The target was a bacterial nucleoside 2-deoxyribosyltransferase.

Target sequence: MAKNKVIYLSGPIMDEHLGEARAWREKAKELLRGEFKLLDPMRRKFEDHQVDSSNEIVEFDLQDIRDADIILVNYNKPSIGTSMEVFYAAHNLGKFVVAFSPFEFKDCSPWMVRYCTKILPSLESSCSYIINHFSSDIDRYE

Starting nanobody, numbered sequentially along the chain: QVQLVESGGGLVQVGGSLRLSCVVSGSVFRLPLMGWYRQAPGKRREMVADIFFTGSTSYAGSVKGRFTISRDNAKKTSYLQMNNVKPEDTGVYYCRLLTKDDYWGQGTQVTVSS

Structure prediction before any mutation:
Amino acid sequence: MAKNKVIYLSGPIMDEHLGEARAWREKAKELLRGEFKLLDPMRRKFEDHQVDSSNEIVEFDLQDIRDADIILVNYNKPSIGTSMEVFYAAHNLGKFVVAFSPFEFKDCSPWMVRYCTKILPSLESSCSYIINHFSSDIDRYE
Amino acid sequence: QVQLVESGGGLVQVGGSLRLSCVVSGSVFRLPLMGWYRQAPGKRREMVADIFFTGSTSYAGSVKGRFTISRDNAKKTSYLQMNNVKPEDTGVYYCRLLTKDDYWGQGTQVTVSS
């Protein structure tokens, strides 16, 4: 049996916006309906409340990216961390990067245009794209 | 300009084996997803197999256990190993490269005869 594809959930995680960071990731889990293995970087913050090492946090996130087939990127508001994750995933590792952003293609940064395989207008459209193209057990036609 | 060139098609007997290759040439940044599709006369072009840059694969149910997709990233090449072929595997096989743009090869004919 083929294994489920692995998706890393990339996006800003800021202390004053933890609710927003968690909410879209929980919605992604709901929309993808267990058809994929999801690597949520926020899972580790519950497991190690005493770790205060930027280097360790970054290395765990980079390992998740190495393990993923698809990177799902919340680009509603660009961040340094998210942009570096997209660069690593696409430039170094050749990953399939699906970003959602409120900006039209012509208004996106050249870095985003170069490194995102697809740029879509919403989380919902991004998850639909992923399901339609990468779910197991669905006959696909072109 | 990006080009996909298939090779390895031809006549094969039922139960036999055939290996298809697809080489990507031209100016392309990365090859995140390569695939193989097929089209029999009068039918829609259907997915056979695909493979992510990571090596993660998917297969159509009708070919699981008989066909194997693989890729050589250094050579920008994907392979479709077709084993235990059946008459229903007959068709034109197309290489696909899915990036920001969607690229297709010209196709190679596979004919399964008894």
């Amino acid at each position: 049996m083929a294994k489920n594809k692995v998706i890393y959930l990339s996006g800003p995680i800021m202390d004053e916006h933890l609710g927003e960071a968690r909410a879209w990731r929980e919605k992604a889990k709901e929309l993808l309906r267990g058809e994929f293995k999801l690597l949520d970087p926020m899972r580790r913050k519950f497991e190690d409340h005493q770790v205060d090492s930027s280097n360790e946090i970054v290395e765990f996130d980079l390992q998740d990216i190495r393990d993923a087939d698809i990177i799902l990127v919340n680009y509603n508001k660009p961040s340094i961390g998210t942009s570096m994750e997209v660069f690593y995933a696409a430039h170094n590792l050749g990953k399939f990067v699906v970003a959602f952003s409120p900006f039209e293609f012509k208004d996106c940064s050249p870095w985003m245009v170069r490194y995102c395989t697809k740029i879509l207008p919403s989380l919902e459209s991004s998850c639909s794209y992923i399901i339609n193209h990468f779910s197991s057990d669905i006959d696909r036609y072109e | 300009q990006v080009q996909l060139v298939e090779s390895g098609g031809g006549l094969v007997q039922v139960g036999g084996s055939l290996r298809l290759s697809c080489v990507v040439s031209g100016s392309v940044f990365r090859l995140p997803l390569m695939g193989w599709y097929r089209q029999a006369p009068g039918k829609r072009r259907e997915m056979v197999a695909d493979i992510f840059f990571t090596g993660s694969t998917s297969y159509a149910g009708s070919v699981k256990g008989r066909f194997t997709i693989s890729r050589d990233n250094a050579k920008k090449t994907s392979y479709l190993q077709m084993n235990n072929v059946k008459p229903e595997d007959t068709g034109v096989y197309y290489c696909r490269l899915l990036t920001k743009d969607d690229y297709w090869g010209q196709g190679t004919q596979v004919t399964v005869s008894s």

None of these binders was made or assayed, so every structure and binding effect described is a prediction.

## Variant 1: position 56

Asparagine in place of Ser56, in the binder's CDR2, left predicted binding essentially unchanged. The serine had only grazed the target's Lys5 and Asp69, whereas the longer amide packed against Asp69 and hydrogen-bonded to it. A backbone hydrogen bond from binder Thr99 to target Lys118 disappeared, perhaps offsetting that gain. The starting design remained the current lead.

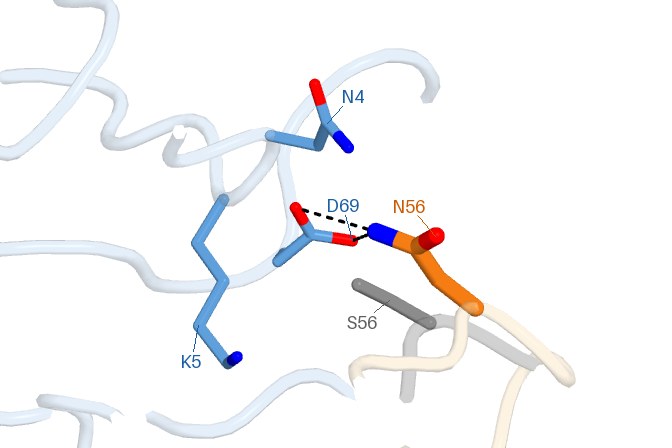
Asparagine in place of Ser56 near target Asn4, Lys5 and Asp69, with the old side chain gray, the new one orange and the target's residues blue. Throughout, dashed lines are the polar contacts of just the one model drawn; the text follows the consensus of the predictions, so the two can differ.

## Variant 2: positions 29, 56 and 58

With serine in place of Phe29, isoleucine in place of Ser56 and threonine in place of Ser58, predicted binding was much weaker. No reliable binding mode emerged. In the current lead, Phe29 of CDR1 lay against the target's helical Arg114 and Tyr115, and Ser58 hydrogen-bonded to target Lys5. Losing the aromatic ring was a plausible cost, though no mutation was tested alone.

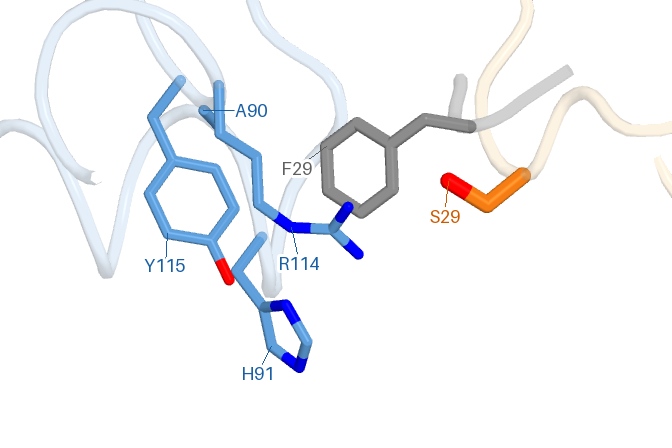
Serine in place of Phe29, overlaid on the earlier pose near target Arg114 and Tyr115.

## Variant 3: positions 29, 30 and 53

A variant with tyrosine in place of Phe29, asparagine in place of Arg30 and leucine in place of Phe53 was expected to be a stronger binder. Tyr29 preserved the aromatic packing on target Arg114 and Tyr115. Asn30 gave up the arginine's hydrogen bonds to the backbone of target Ala90 and His91, and Leu53 touched target Gly94 but no longer Leu93. Binder Thr99 also lost its bond to target Lys118. These contacts did not explain the gain. All three mutations passed into the current lead.

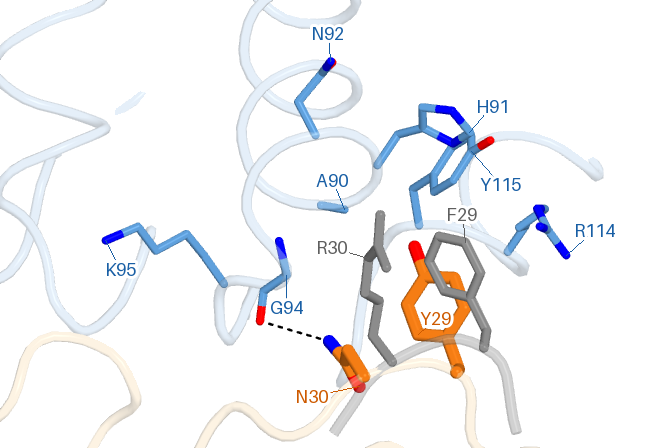
Tyrosine in place of Phe29 and asparagine in place of Arg30, with target Ala90, His91, Arg114 and Tyr115.

## Variant 4: position 32

Predicted binding grew stronger with leucine in place of Pro32 in CDR1. Proline had packed on the target's strand residue Phe96; leucine kept that contact and also reached Thr117, probably covering more nonpolar surface. The binder's framework made new contacts near the target's C-terminus: Tyr37 packed on Ile138, Arg44 formed a salt bridge with Asp137, and Met47 bonded backbone to backbone with Ser136. Although binder Ser58 lost its bond to target Lys5, this variant became the current lead.

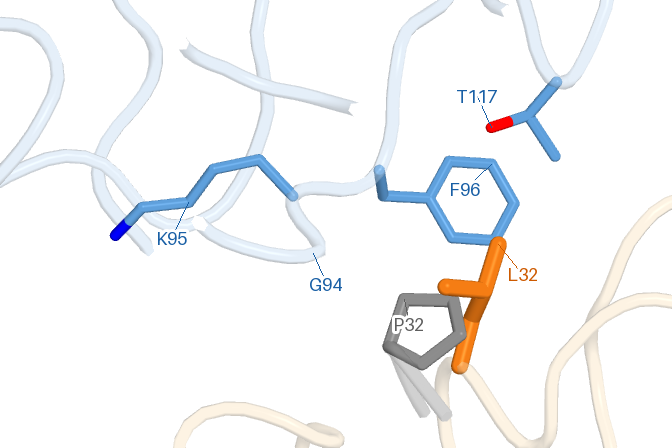
Leucine in place of Pro32, beside target Phe96 and Thr117.

## Variant 5: positions 29, 32 and 52

Phenylalanine in place of Tyr29, asparagine in place of Leu32 and leucine in place of Phe52 together made predicted binding much weaker. In the current lead, Tyr29 hydrogen-bonded to the backbone of target Arg114, which phenylalanine could only pack against. Asn32 bonded to the backbone of target Gly94 and Lys95 but lost Thr117. Leu52, in CDR2, retained target Lys5 and Asp69 while losing Ile70 and Phe134. The binder shifted and shed its newly gained framework contacts, suggesting that added hydrogen bonds could not replace hydrophobic packing.

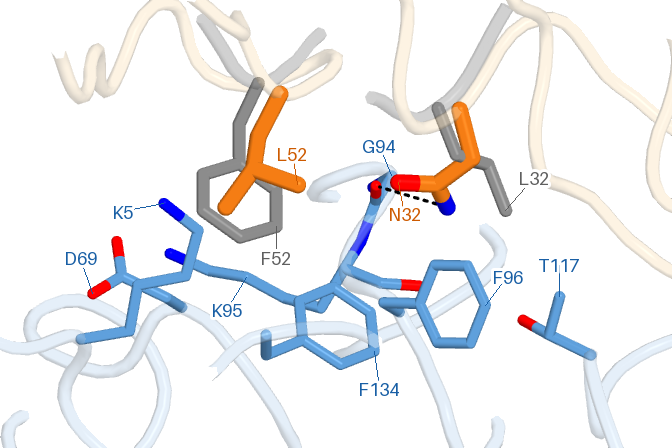
Leucine in place of Phe52 and asparagine in place of Leu32, with target Lys5, Asp69, Phe96, Thr117 and Phe134.

## Variant 6: position 52

Asparagine in place of Phe52, alone, gave what was expected to be a much weaker binder. No dependable complex was modelled. The phenyl ring had lain against target Lys5, Asp69, Ile70 and Phe134, and a small polar amide was presumably a poor partner for the nonpolar side chains in that group.

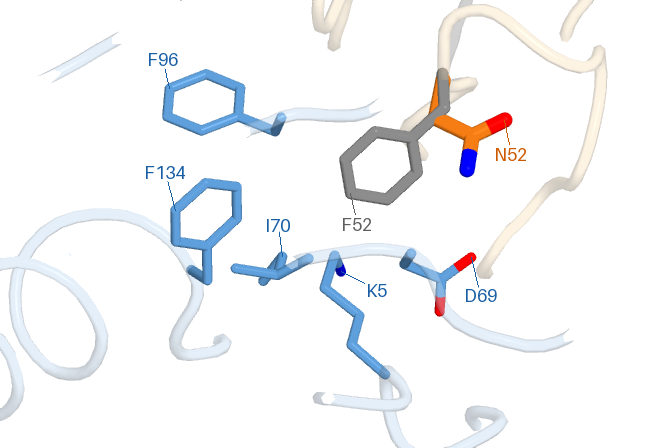
Asparagine in place of Phe52, overlaid on the earlier pose among target Lys5, Asp69, Ile70 and Phe134.

## Variant 7: positions 53, 56 and 102

Predicted binding was far weaker with proline in place of Leu53, phenylalanine in place of Ser56 and arginine in place of Asp102. The binder's placement became uncertain. In the current lead, Leu53 merely brushed target Gly94, Ser56 hydrogen-bonded to target Asp69, and Asp102 of CDR3 rested on target His133. A constrained backbone, a lost hydroxyl or a reversed charge could each have contributed.

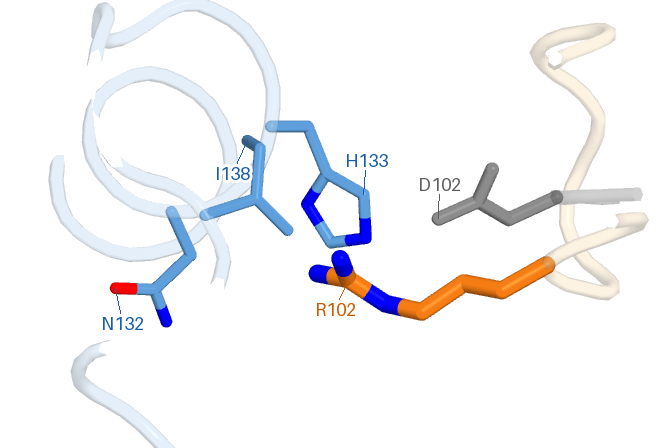
Arginine in place of Asp102, overlaid on the earlier pose near target Asn132, His133 and Ile138.

## Variant 8: position 52

Valine in place of Phe52 also led to much weaker predicted binding. Valine held no lasting contact with the target, and the loss spread to CDR1, where Leu32 left target Phe96 and Leu33 left target Phe134. New contacts, including binder Thr54 on target Leu93, did not compensate. Hydrophobicity alone was apparently insufficient without the ring's reach and shape.

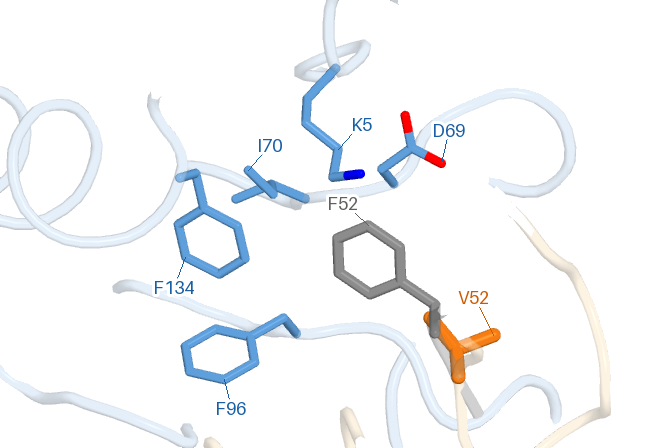
Valine in place of Phe52, with target Lys5, Asp69, Ile70, Phe96 and Phe134.

## Variant 9: positions 52, 54 and 58

Combining tyrosine in place of Phe52, valine in place of Thr54 and threonine in place of Ser58 produced a much weaker predicted binder. Tyr52 hydrogen-bonded to the backbone of target Asp69 and touched Phe96, but lost Lys5, Ile70 and Phe134. Position 54 traded target Lys95 for Leu93, and Thr58 bonded to target Lys5. The binder's Leu32 lost Thr117, and its Ser56 lost Asp69. The added hydroxyl may have displaced the ring, although the companion mutations left the cause open.

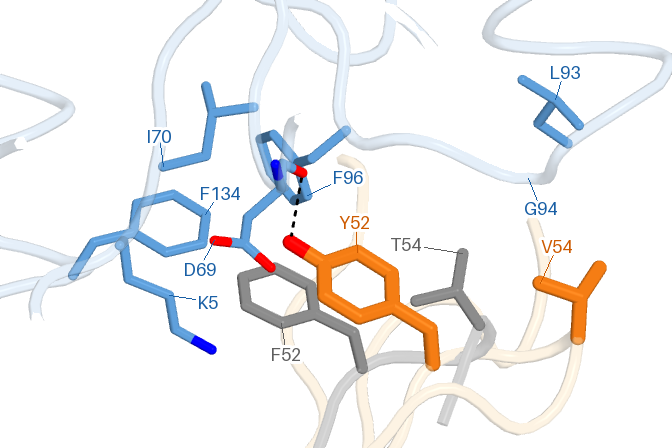
Tyrosine in place of Phe52 and valine in place of Thr54, with target Asp69, Ile70, Leu93, Phe96 and Phe134.

## Variant 10: positions 54, 59 and 96

Alanine in place of Thr54, phenylalanine in place of Tyr59 and methionine in place of Arg96 made predicted binding weaker. Ala54 largely lost the threonine's packing on target Lys95, while position 59 stayed peripheral. In the binder's CDR3, Met96 could not reproduce the arginine's hydrogen bond to the backbone of target His133. Framework contacts rearranged too, so no single loss could be blamed, and the current lead was kept.

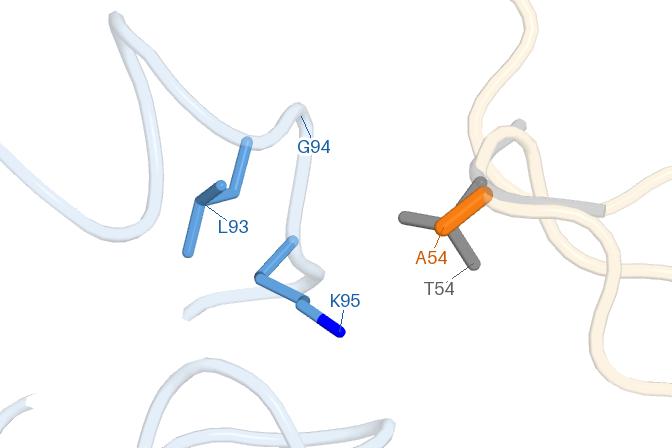
Alanine in place of Thr54, near target Leu93, Gly94 and Lys95.

## Variant 11: positions 52, 58 and 100

The variant carrying tyrosine in place of Phe52, leucine in place of Ser58 and methionine in place of Lys100 was expected to bind much more weakly. Its docking was unresolved. Ser58 had contributed little contact, but Lys100 in CDR3 had hydrogen-bonded to the backbone of target Val113 and Cys116. Methionine lacks the amino group for those bonds, a loss that may have compounded the change at position 52.

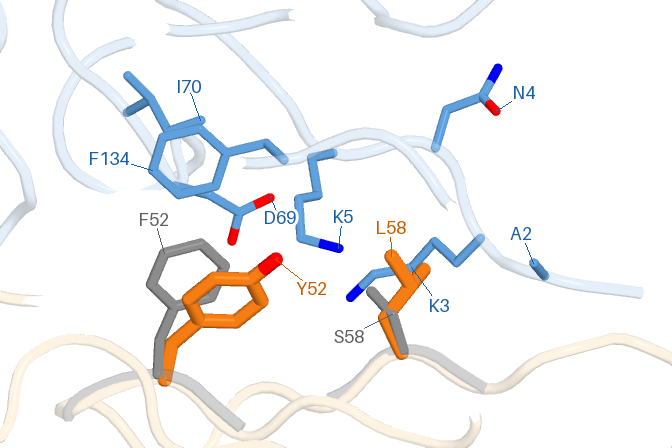
Tyrosine in place of Phe52 and leucine in place of Ser58, overlaid on the earlier pose near target Lys3, Lys5, Asp69 and Phe134.

## Variant 12: positions 29, 52 and 56

Much weaker predicted binding followed from glutamate in place of Tyr29, leucine in place of Phe52 and isoleucine in place of Ser56. Glu29 scarcely reached target Arg114, despite their opposite charges. Leu52 again missed target Ile70 and Phe134, and Ile56 exchanged the hydrogen bond to target Asp69 for packing on Arg140. The binder shifted, as in the earlier Leu52 variant, consistent with Phe52 helping to set its orientation.

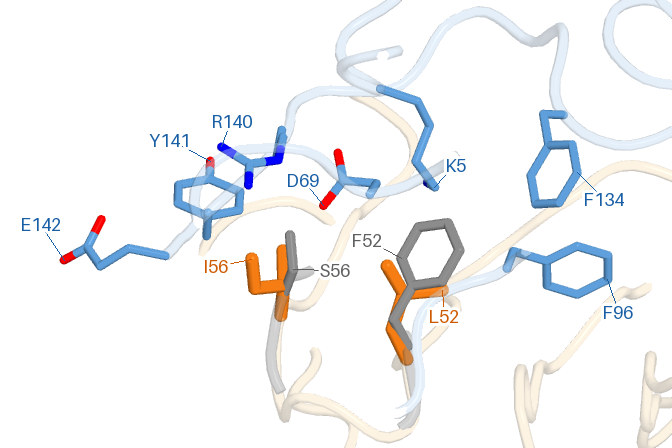
Leucine in place of Phe52 and isoleucine in place of Ser56, with target Lys5, Asp69, Phe134 and Arg140.

## Variant 13: position 50

Alanine in place of Asp50 in CDR2 was enough to make predicted binding far weaker. The aspartate, paired with target Arg140 in the starting design, formed a salt bridge with target Lys5 in the current lead. Without it, no trustworthy complex was obtained. The carboxylate probably balanced the lysine's charge right beside the binder's Phe52.

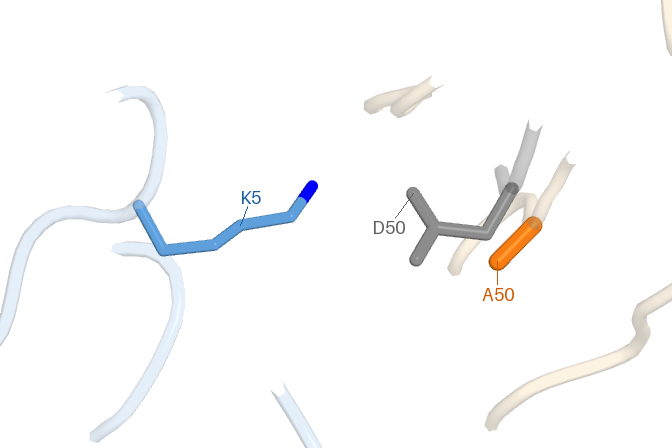
Alanine in place of Asp50, with target Lys5.

## Variant 14: positions 52, 56 and 98

With tyrosine in place of Phe52, histidine in place of Ser56 and glutamate in place of Leu98, the nanobody was expected to be a much weaker binder. It had no well-defined position on the target. Leu98 in CDR3 had nestled against target Phe96, His133 and Phe134, where burying a charge would likely be costly. The CDR2 mutations also altered residues that contacted target Asp69, so the effects were inseparable.

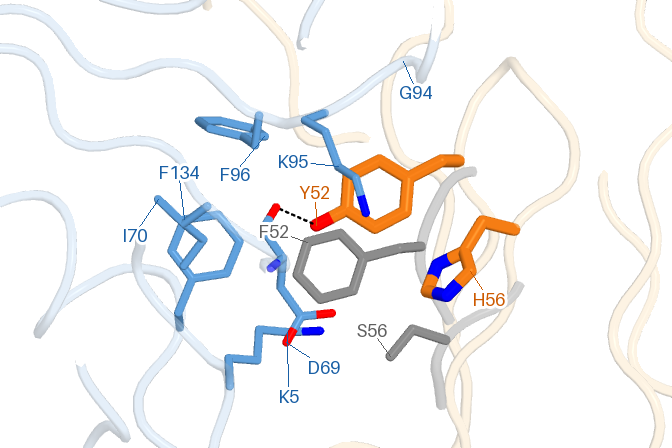
Tyrosine in place of Phe52 and histidine in place of Ser56, with target Lys5, Asp69, Ile70 and Phe134.

## Variant 15: position 98

Predicted binding became much weaker with valine in place of Leu98. No convincing arrangement of the complex was found. Valine is nonpolar too, but shorter and branched nearer the backbone, so it probably could not fill the space against target Phe96, His133 and Phe134.

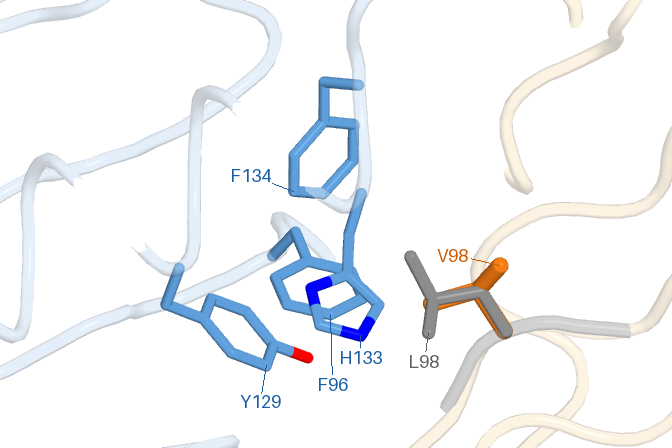
Valine in place of Leu98, overlaid on the earlier pose among target Phe96, Tyr129, His133 and Phe134.

## Variant 16: position 33

Phenylalanine in place of Leu33 in CDR1 gave stronger predicted binding. In the current lead, leucine packed only on target Phe134; the ring reached Lys5 and Phe96 as well, apparently filling out the patch shared with binder Phe52 and Leu98. The binder's Arg44 gained a salt bridge to target Asp139, and its Arg96 a further hydrogen bond to target His133. This mutation was carried forward.

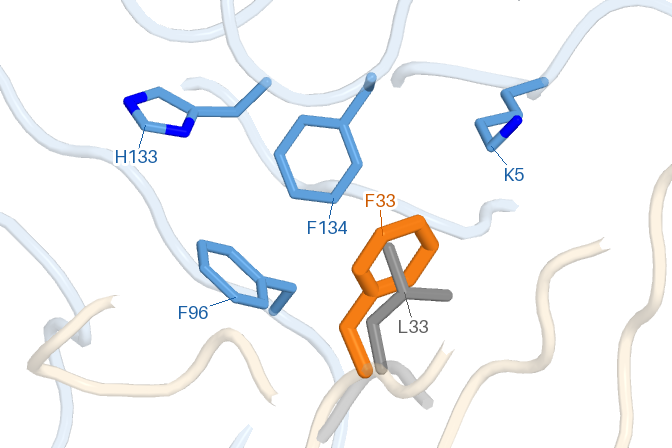
Phenylalanine in place of Leu33, with target Lys5, Phe96, His133 and Phe134.

## The resulting design

The best design overall was variant 16, carrying Tyr29, Asn30, Leu32, Phe33 and Leu53. Its interface was modelled with confidence, and its predicted binding was much stronger than that of the starting nanobody.

Final sequence: QVQLVESGGGLVQVGGSLRLSCVVSGSVYNLLFMGWYRQAPGKRREMVADIFLTGSTSYAGSVKGRFTISRDNAKKTSYLQMNNVKPEDTGVYYCRLLTKDDYWGQGTQVTVSS

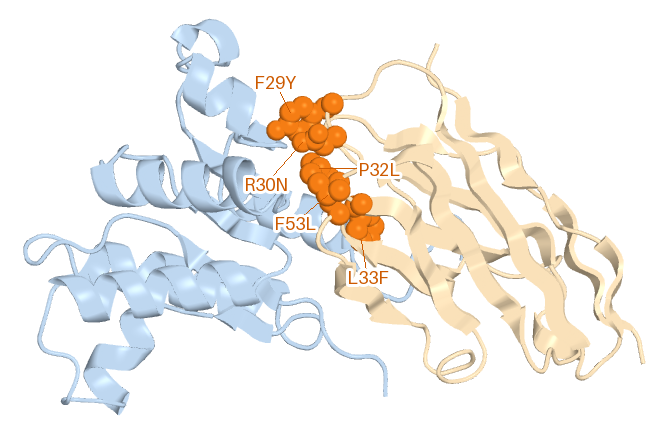
The whole final complex, with the target pale blue, the binder pale orange and side chains that differ from the start as orange spheres.

## What the predictions favored

The predictions favored close nonpolar packing on the target's Ile70, Phe96 and Phe134, supplied by leucine at binder positions 32 and 98 and phenylalanine at 33 and 52. They also favored aspartate at binder position 50, opposite target Lys5. Single mutations supported each of these choices.

Evidence for the surrounding polar contacts came from combined mutations and was less certain. It pointed to retaining binder Tyr29, Arg96 and Lys100, which hydrogen-bonded to the target's backbone at Arg114, His133, and Val113 and Cys116, respectively. Serine or asparagine served about equally at position 56, beside target Asp69.

The changes to avoid were shortening the binder's Leu98, removing the charge of its Asp50 and replacing its Phe52: every variant with leucine, valine, asparagine or tyrosine at position 52 was expected to be a much weaker binder. Extra hydrogen bonds did not rescue predicted binding once that central packing was lost.